Fitting a nanobody to a helix, a loop and a strand

How can one small protein match charged side chains, nonpolar side chains and bare backbone all at once? That was the problem posed by this site on 5-carboxymethyl-2-hydroxymuconate isomerase from Ferrimonas balearica, where an acidic helix runs into a proline-rich loop and then a strand. The binder was a nanobody of 122 residues.

The target sequence: MPHLVLEYNEYLINDDALPGILTELHNSALASGEFSAGAIKVRALPVRQALVGGEPAPFAHLTLAILPGRNDATKDALSERLLETLHSVLPPVAAASVEIAELNHYRKWTAAD

The starting nanobody: EVQLQASGGGFVQPGGSLRLSCAASGATSGLSGGGWFRQAPGKEREFVSAIRLSGDGTHYYADSVKGRFTISRDNSKNTVYLQMNSLRAEDTATYYCAWTRRVSPRAFEIYWGQGTQVTVSS

The predicted pose of the binder on its target:
């Protein structure tokens, strides 16, 4: 655990660029020191249409889903780090935001070896 | 808050050239980049080009315009420029300039200029 879920307008990111963007988001989460590499899960969800302020507009929104227990300063640092990374990998003409979501019930299955 | 003034559109024959400009004024603290989108009638708005204000000015182009369009900036005037060469009929659209500004530790917001019509026809 964590999950990084990127929602983005389809026309903002070429499919060729997407794997590199996901890798940069993974590396940013890892560099925070908050997570082990094997626990980090990153994925992208293309959005066909979006409105910003009532008008069609490009945006990207990153949700970082984590277990509860981290203090506000740590969550602020995580969200700020991930926003910098997100902005650095996108064309600088999109609305961009990051949120932290704390999950109160989470289970996973892990295959041994 | 942030005001964007775009100019430079018009009518041109195929193969011709036009240059668009977009100046930002007002609350310009935190501006991070600028660029263009375009929208033809009945079609969705699509990305054309963008440039960062920082560093050497990393720039981006949609595949459909790469090699024909050139984006540039003048940070002293808070202005971005789009030089459009080898124009084709499919480049006919309303062109919208856009700028981004950091508004919080967790968000960048986009601001739009007025649309500028570009018409490429013989």
């Amino acid at each position: 655990m964590p999950h990084l879920v990127l929602e983005y307008n389809e026309y903002l990111i070429n499919d060729d660029a997407l794997p590199g963007i996901l890798t940069e988001l993974h590396n940013s989460a890892l560099a925070s020191g908050e997570f082990s590499a094997g626990a980090i899960k990153v994925r992208a969800l293309p959005v066909r249409q979006a409105l910003v302020g009532g008008e069609p507009a490009p945006f990207a929104h990153l949700t970082l889903a984590i277990l509860p227990g981290r203090n506000d300063a740590t969550k602020d640092a995580l969200s700020e780090r991930l926003l910098e990374t997100l902005h650095s990998v996108l064309p600088p003409v999109a609305a961009a935001s990051v949120e932290i979501a704390e999950l109160n019930h989470y289970r996973k299955w892990t295959a041994a070896d | 808050e942030v005001q964007l003034q775009a100019s430079g559109g018009g009518f041109v024959q195929p193969g011709g050239s036009l240059r668009l400009s977009c100046a930002a004024s007002g609350a310009t603290s935190g501006l991070s980049g600028g660029g263009w989108f375009r929208q033809a009638p009945g079609k969705e708005r699509e990305f054309v080009s963008a440039i960062r204000l920082s560093g050497d000015g990393t720039h981006y182009y949609a595949d459909s315009v790469k090699g024909r369009f050139t984006i540039s900036r003048d940070n002293s005037k808070n202005t971005v420029y789009l030089q459009m060469n080898s124009l084709r009929a499919e480049d006919t659209a309303t062109y919208y300039c856009a700028w981004t500004r950091r508004v919080s530790p967790r968000a960048f917001e986009i601001y739009w200029g007025q649309g500028t019509q570009v018409t490429v026809s013989s």

Residues are numbered sequentially along each chain, without an antibody numbering scheme. Every structure here was computed, and every effect came from comparing modelled interfaces, with nothing measured.

At the start, the nanobody's framework and its CDR2 and CDR3 loops gathered around the target's P91, P92 and V93. CDR3 also paired with the target's strand at A96 and V98 and formed salt bridges to its helix at D76, E80 and E84. Each mutant was made from the best design so far, which I call the baseline, and compared with it. Changes always refer to the nanobody.

We began in CDR1 with S32G, at a serine that only grazed the target's H87 and P92. Predicted affinity was higher, and the change entered the baseline. Glycine grazed the same residues, while the nanobody's I110 lost its packing on the target's A94. The contacts did not explain the gain, though a smaller, more flexible residue may have let the loop settle more comfortably.

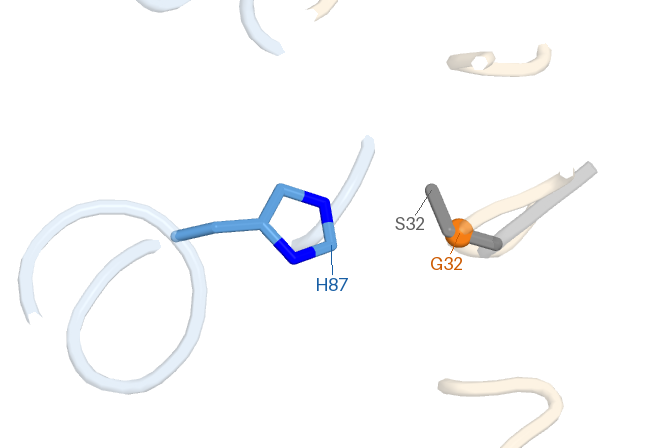
S32G beside the target's H87, with the old side chain in gray, the new one in orange and target residues in blue. In every panel, a dashed line is a polar contact in that particular model; the text counts only contacts that most of the models share.

S104L, in CDR3, replaced a serine in faint contact with the target's L83. This mutant had lower predicted affinity and was dropped. The leucine found no steady partner, although the nanobody's R102 now packed on L83. Perhaps the change just left a nonpolar side chain exposed to water.

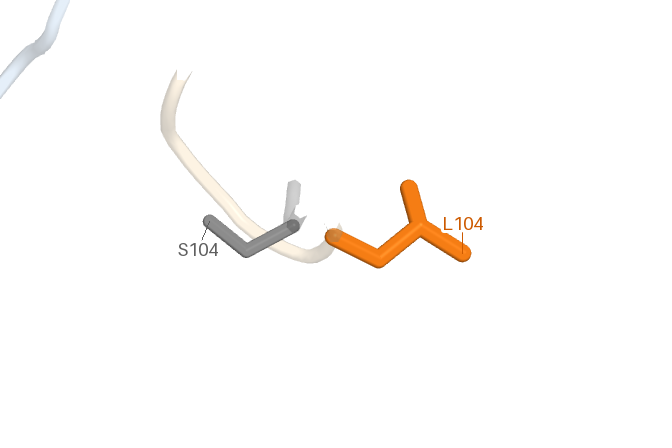
S104L, with no target residue near enough to be drawn.

G35V put a branched side chain on a CDR1 glycine that lightly touched the target's V93. Predicted affinity fell sharply, and the glycine stayed. The complex could no longer be modelled with confidence, so there were no new contacts to trust. A plausible reading was that the target's loop lay too close to leave room for valine.

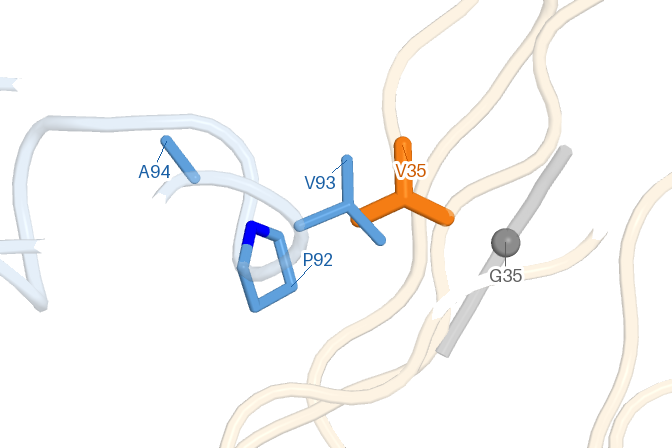
G35V overlaid on the baseline pose, with the target's P92, V93 and A94.

G35L tried leucine, which branches farther from the backbone, at that same glycine next to the target's V93. The result was a far lower predicted affinity, again without a reliable pose. Since neither shape was accepted, the position seemed to need glycine's small size or its backbone freedom.

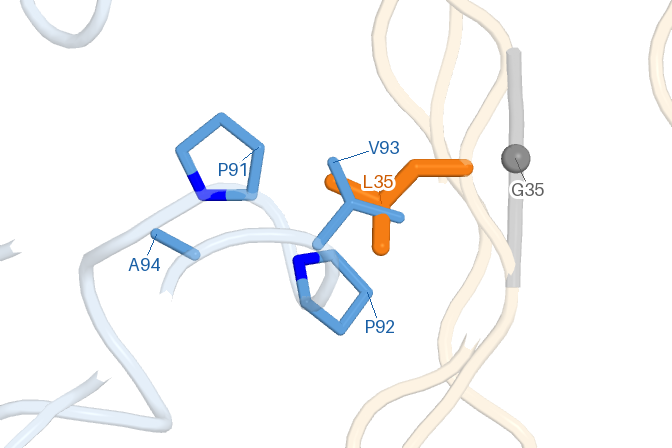
G35L overlaid on the baseline pose, with the target's P91, P92, V93 and A94.

In CDR3, R106V replaced an arginine that formed a salt bridge with the target's D76, packed on S79 and hydrogen-bonded backbone to backbone with V98. Predicted affinity was essentially unchanged, so the baseline kept arginine. Valine gave up the salt bridge but preserved the packing and the backbone bond. That suggested the charge pair was worth little, as often happens where water competes for the charges.

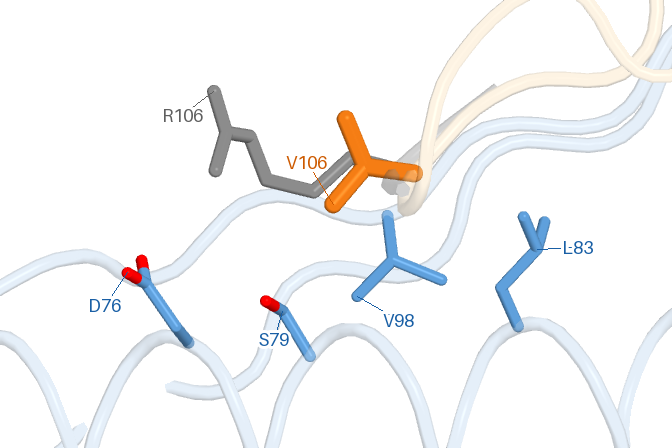
R106V with the target's D76, S79, L83 and V98.

G35L/R52S/A107I combined changes in all three CDRs. G35 had brushed the target's V93, and A107 had packed on its S97. R52 had hydrogen-bonded to the target's H87 side chain and to the backbone of H87, S88 and L90, while packing on S88 and P92. Predicted affinity was much lower, and the combination was discarded. No trustworthy pose emerged. G35L had done as much on its own, so we learned little about the other changes.

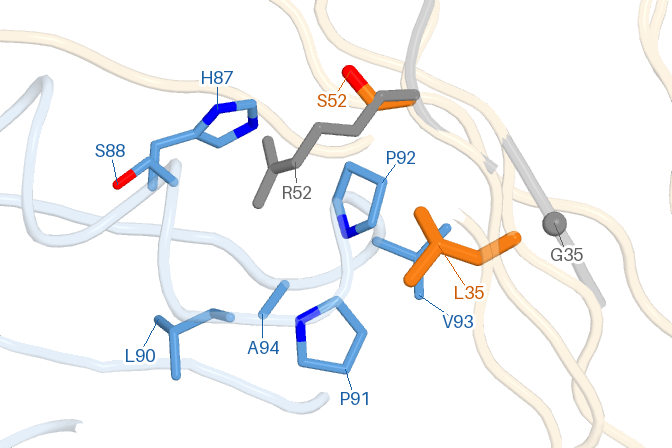
R52S and G35L overlaid on the baseline pose, with the target's H87, S88 and L90 through A94.

R52T changed only that CDR2 arginine, with its hydrogen bonds around the target's H87, S88 and L90, where the helix ends. Here predicted affinity dropped, and the mutant was set aside. Threonine packed on the target's S88 and V89 without those bonds, and the pose shifted. The nanobody's F37 and F47 left the target's V93, F47 picked up Y11 and L12, and the nanobody's A50 moved from P92 to P91. Threonine was probably too short to hold the end of the helix in the original arrangement.

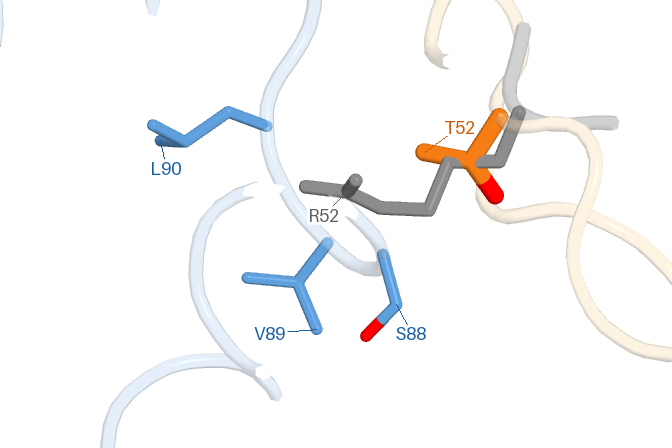
R52T with the target's S88, V89 and L90, the earlier binder overlaid on the mutant's pose.

R52H put a ring in place of the same arginine, which lay against the target's S88 and P92 amid those hydrogen bonds. Predicted affinity rose, and histidine joined G32 in the baseline. It packed on the target's H87, S88 and P92 and kept the hydrogen bond to the L90 backbone. Much of arginine's bonding was apparently dispensable. Histidine may have offered the reach that threonine lacked, with less flexibility to surrender on binding than arginine.

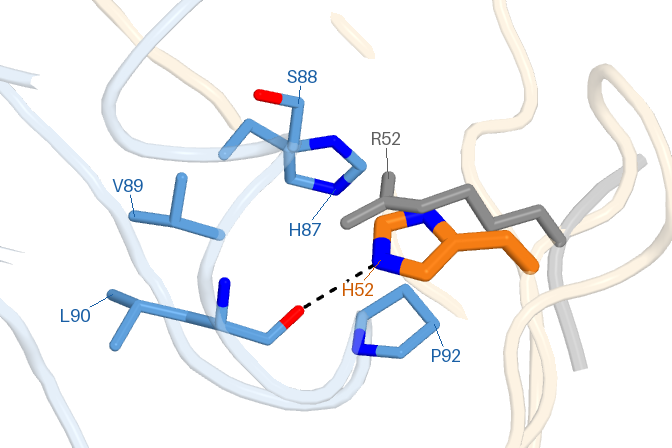
R52H with the target's H87, S88, V89, L90 and P92.

T100L altered a CDR3 threonine that hydrogen-bonded to the target's H87 and the P92 backbone and packed on P92, V93 and A94. The mutant came out far lower in predicted affinity and was not kept. Leucine retained only the packing on P92. The nanobody's A98 also lost the target's V93, although H52 gained a bond to the H87 backbone. Leucine has no hydroxyl to satisfy those polar groups, and its bulk likely disturbed the fit around the loop.

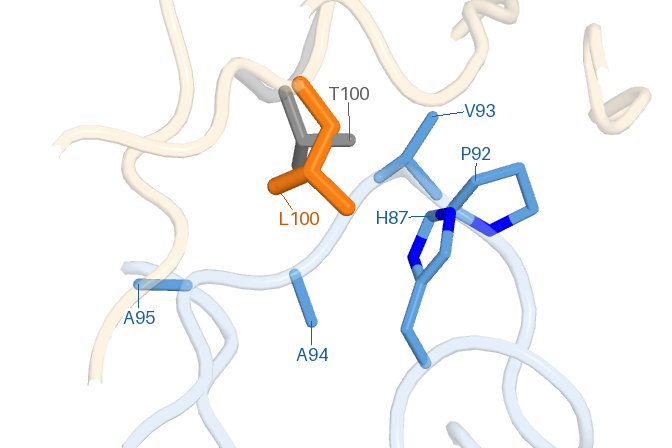
T100L with the target's H87 and P92 through A95.

R102K/P105I/I110V changed several parts of CDR3 together. R102 had formed salt bridges with the target's E80 and E84, P105 had skimmed S79, E80 and L83, and I110 had packed on P58, V93 and A94. The set gave higher predicted affinity and became part of the baseline. Lysine preserved the salt bridges, isoleucine packed on the target's D76 and E80, and valine packed on A94 alone. The nanobody's A50 also gained contact with the target's P91. Closer packing along the helix might have helped, but no change was tested alone, so none could take the credit.

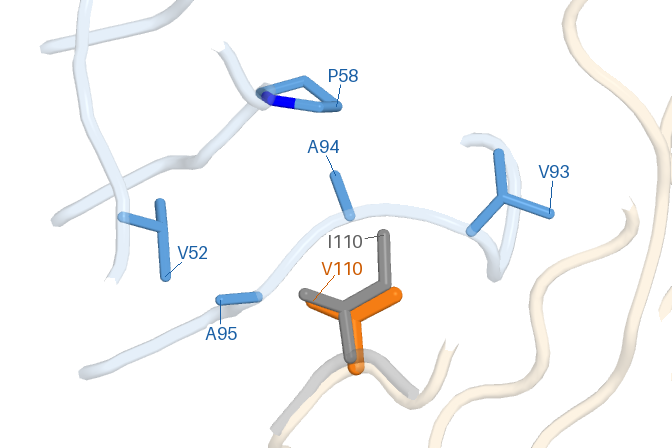
I110V with the target's V52, P58, V93, A94 and A95.

Back in CDR2, A50Y placed tyrosine where alanine packed on the target's P91, P92 and V93. Predicted affinity was far lower, and alanine remained. The mutant had no dependable pose. Aromatic rings often pack well on prolines, but here a methyl group probably already filled the available space.

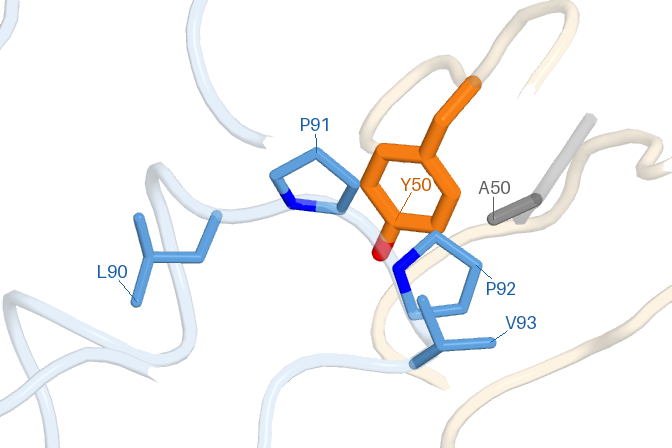
A50Y with the target's L90, P91, P92 and V93.

A98K replaced an alanine at the base of CDR3 that packed on the target's V93. A large fall in predicted affinity ruled it out. Again the binding arrangement was uncertain. Lysine would presumably have pushed both length and charge into a close, nonpolar contact with no acid to compensate.

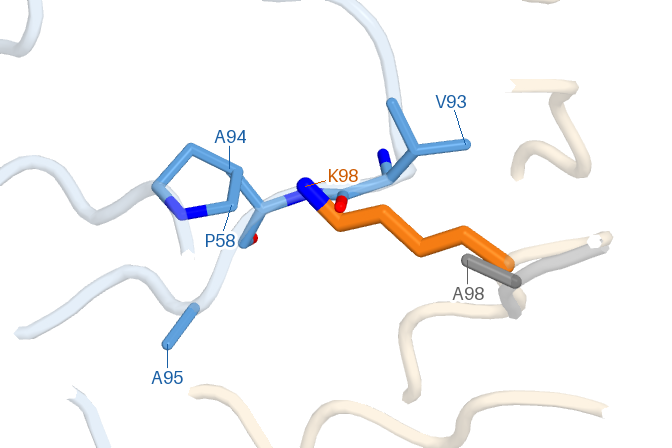
A98K overlaid on the baseline pose, with the target's P58, V93, A94 and A95.

F108N exchanged a CDR3 phenylalanine that packed on the target's L83 and H87 and paired its backbone with A96. Predicted affinity went down, so phenylalanine was retained. Asparagine kept the backbone pairing and hydrogen-bonded to H87, but lost the packing. Elsewhere on the nanobody, H52 gained a bond to H87, T100 lost its own, and A107 packed on the target's S97. The new polar contacts seemed a poor trade for a ring covering L83.

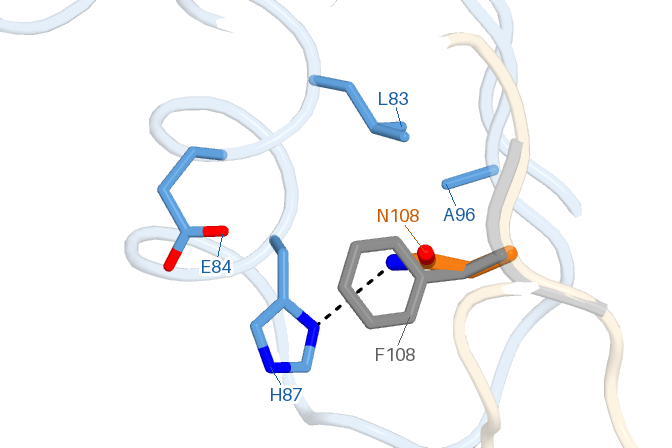
F108N with the target's L83, E84, H87 and A96.

T100L then came up again on the newer baseline, where threonine still bonded to the target's H87 and P92 backbone and packed on P92 through A94. Once more, predicted affinity was much lower and the change was rejected. Leucine packed only on P92, and the nanobody's A50 lost the target's P91. The repeat strengthened the case for a small hydroxyl-bearing residue here.

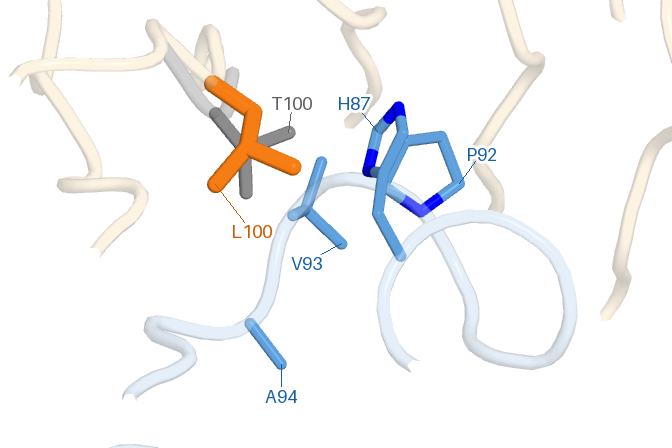
T100L with the target's H87, P92, V93 and A94.

G34D introduced an acid at a CDR1 glycine that just reached the target's P92 and V93. This lowered predicted affinity steeply, and the baseline stood. No pose was reliable enough to inspect. Crowding, or the cost of burying a carboxylate against nonpolar residues, could have been responsible.

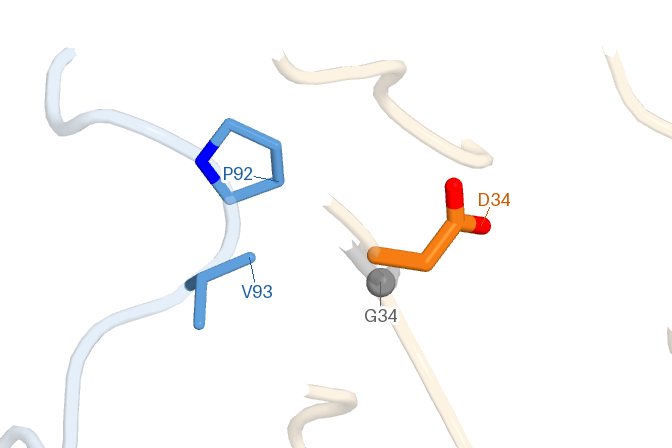
G34D with the target's P92 and V93.

G32V returned to the CDR1 glycine that grazed the target's H87 and P92. Predicted affinity ended up far lower, and glycine was kept. Valine did pack on H87, but the nanobody's T100 lost its bond to H87 and its packing on P92, and H52 lost S88. New hydrogen bonds, from the nanobody's E44, H52 and T100 to the target's Q49, H87 and V93 backbone respectively, did not compensate. With glycine also preferred to serine, the likely lesson was that a side chain here got in its neighbors' way.

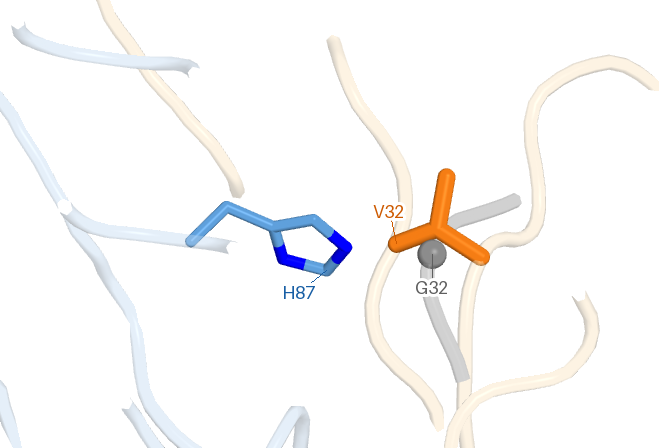
G32V beside the target's H87.

F108W enlarged the CDR3 ring that rested on the target's L83 and H87, at the residue paired with A96. The mutant was lower in predicted affinity and was not carried forward. Tryptophan kept those contacts and added packing on A96, but the nanobody's K102 lost its salt bridge to the target's E84. The bigger ring may have displaced the lysine. Taken with asparagine, this pointed to a spot suited to a nonpolar group of about phenylalanine's size.

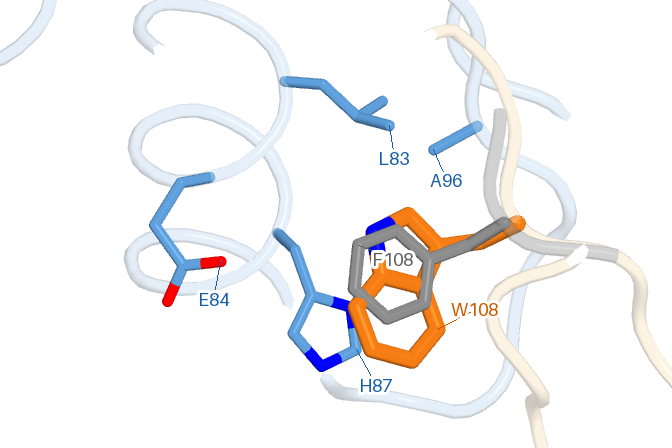
F108W with the target's L83, E84, H87 and A96.

E109Q removed the charge from a CDR3 glutamate in marginal contact with the target's A95. Predicted affinity stayed about level, and so the baseline was left alone. Glutamine made no lasting contact with the target, consistent with a side chain that contributed little either way.

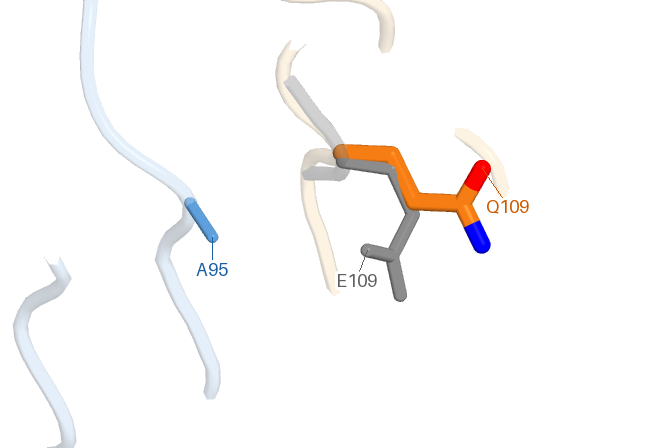
E109Q beside the target's A95.

The best design overall was therefore S32G/R52H/R102K/P105I/I110V. Its predicted affinity was much higher than that of the starting nanobody, and its interface was modelled with confidence.

Its sequence: EVQLQASGGGFVQPGGSLRLSCAASGATSGLGGGGWFRQAPGKEREFVSAIHLSGDGTHYYADSVKGRFTISRDNSKNTVYLQMNSLRAEDTATYYCAWTRKVSIRAFEVYWGQGTQVTVSS

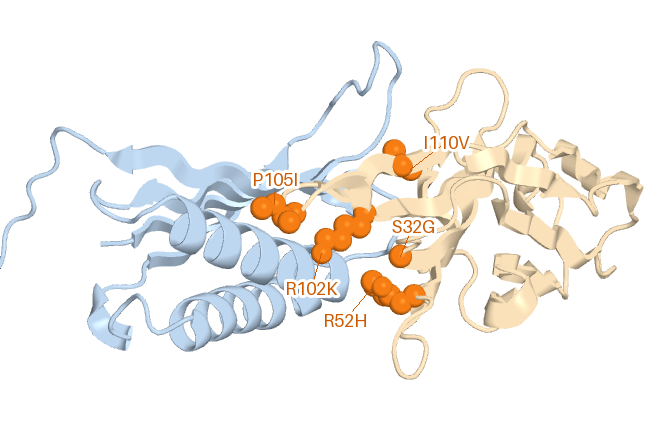
The whole final complex, with the target in pale blue, the nanobody in pale orange and side chains that differ from the start as orange spheres.

So what did this target want? Above all, the predictions favored a close fit around its P91 to A94 loop. The nanobody supplied that with small residues, G34, G35, A50 and A98, surrounded by the framework aromatics F37, F47 and Y60, with W112 on the target's nearby P58. The framework residues were never varied, so their role rested on contacts alone.

Around the target's H87, the predictions favored glycine at nanobody position 32, histidine at 52 to pack and reach the L90 backbone, threonine at 100 to hydrogen-bond, and phenylalanine at 108 to cover L83. Every accepted design kept CDR3's backbone pairing with the target's A96 and V98, along with a positive charge at 102 facing E80 and E84. K102, I105 and V110 were supported only as a set, while the charges at 106 and 109 appeared optional.

The predictions argued against extra bulk or charge beside the target's loop, a short side chain at nanobody position 52, a small polar residue or larger ring at 108, and a leucine with nothing to pack on at 104.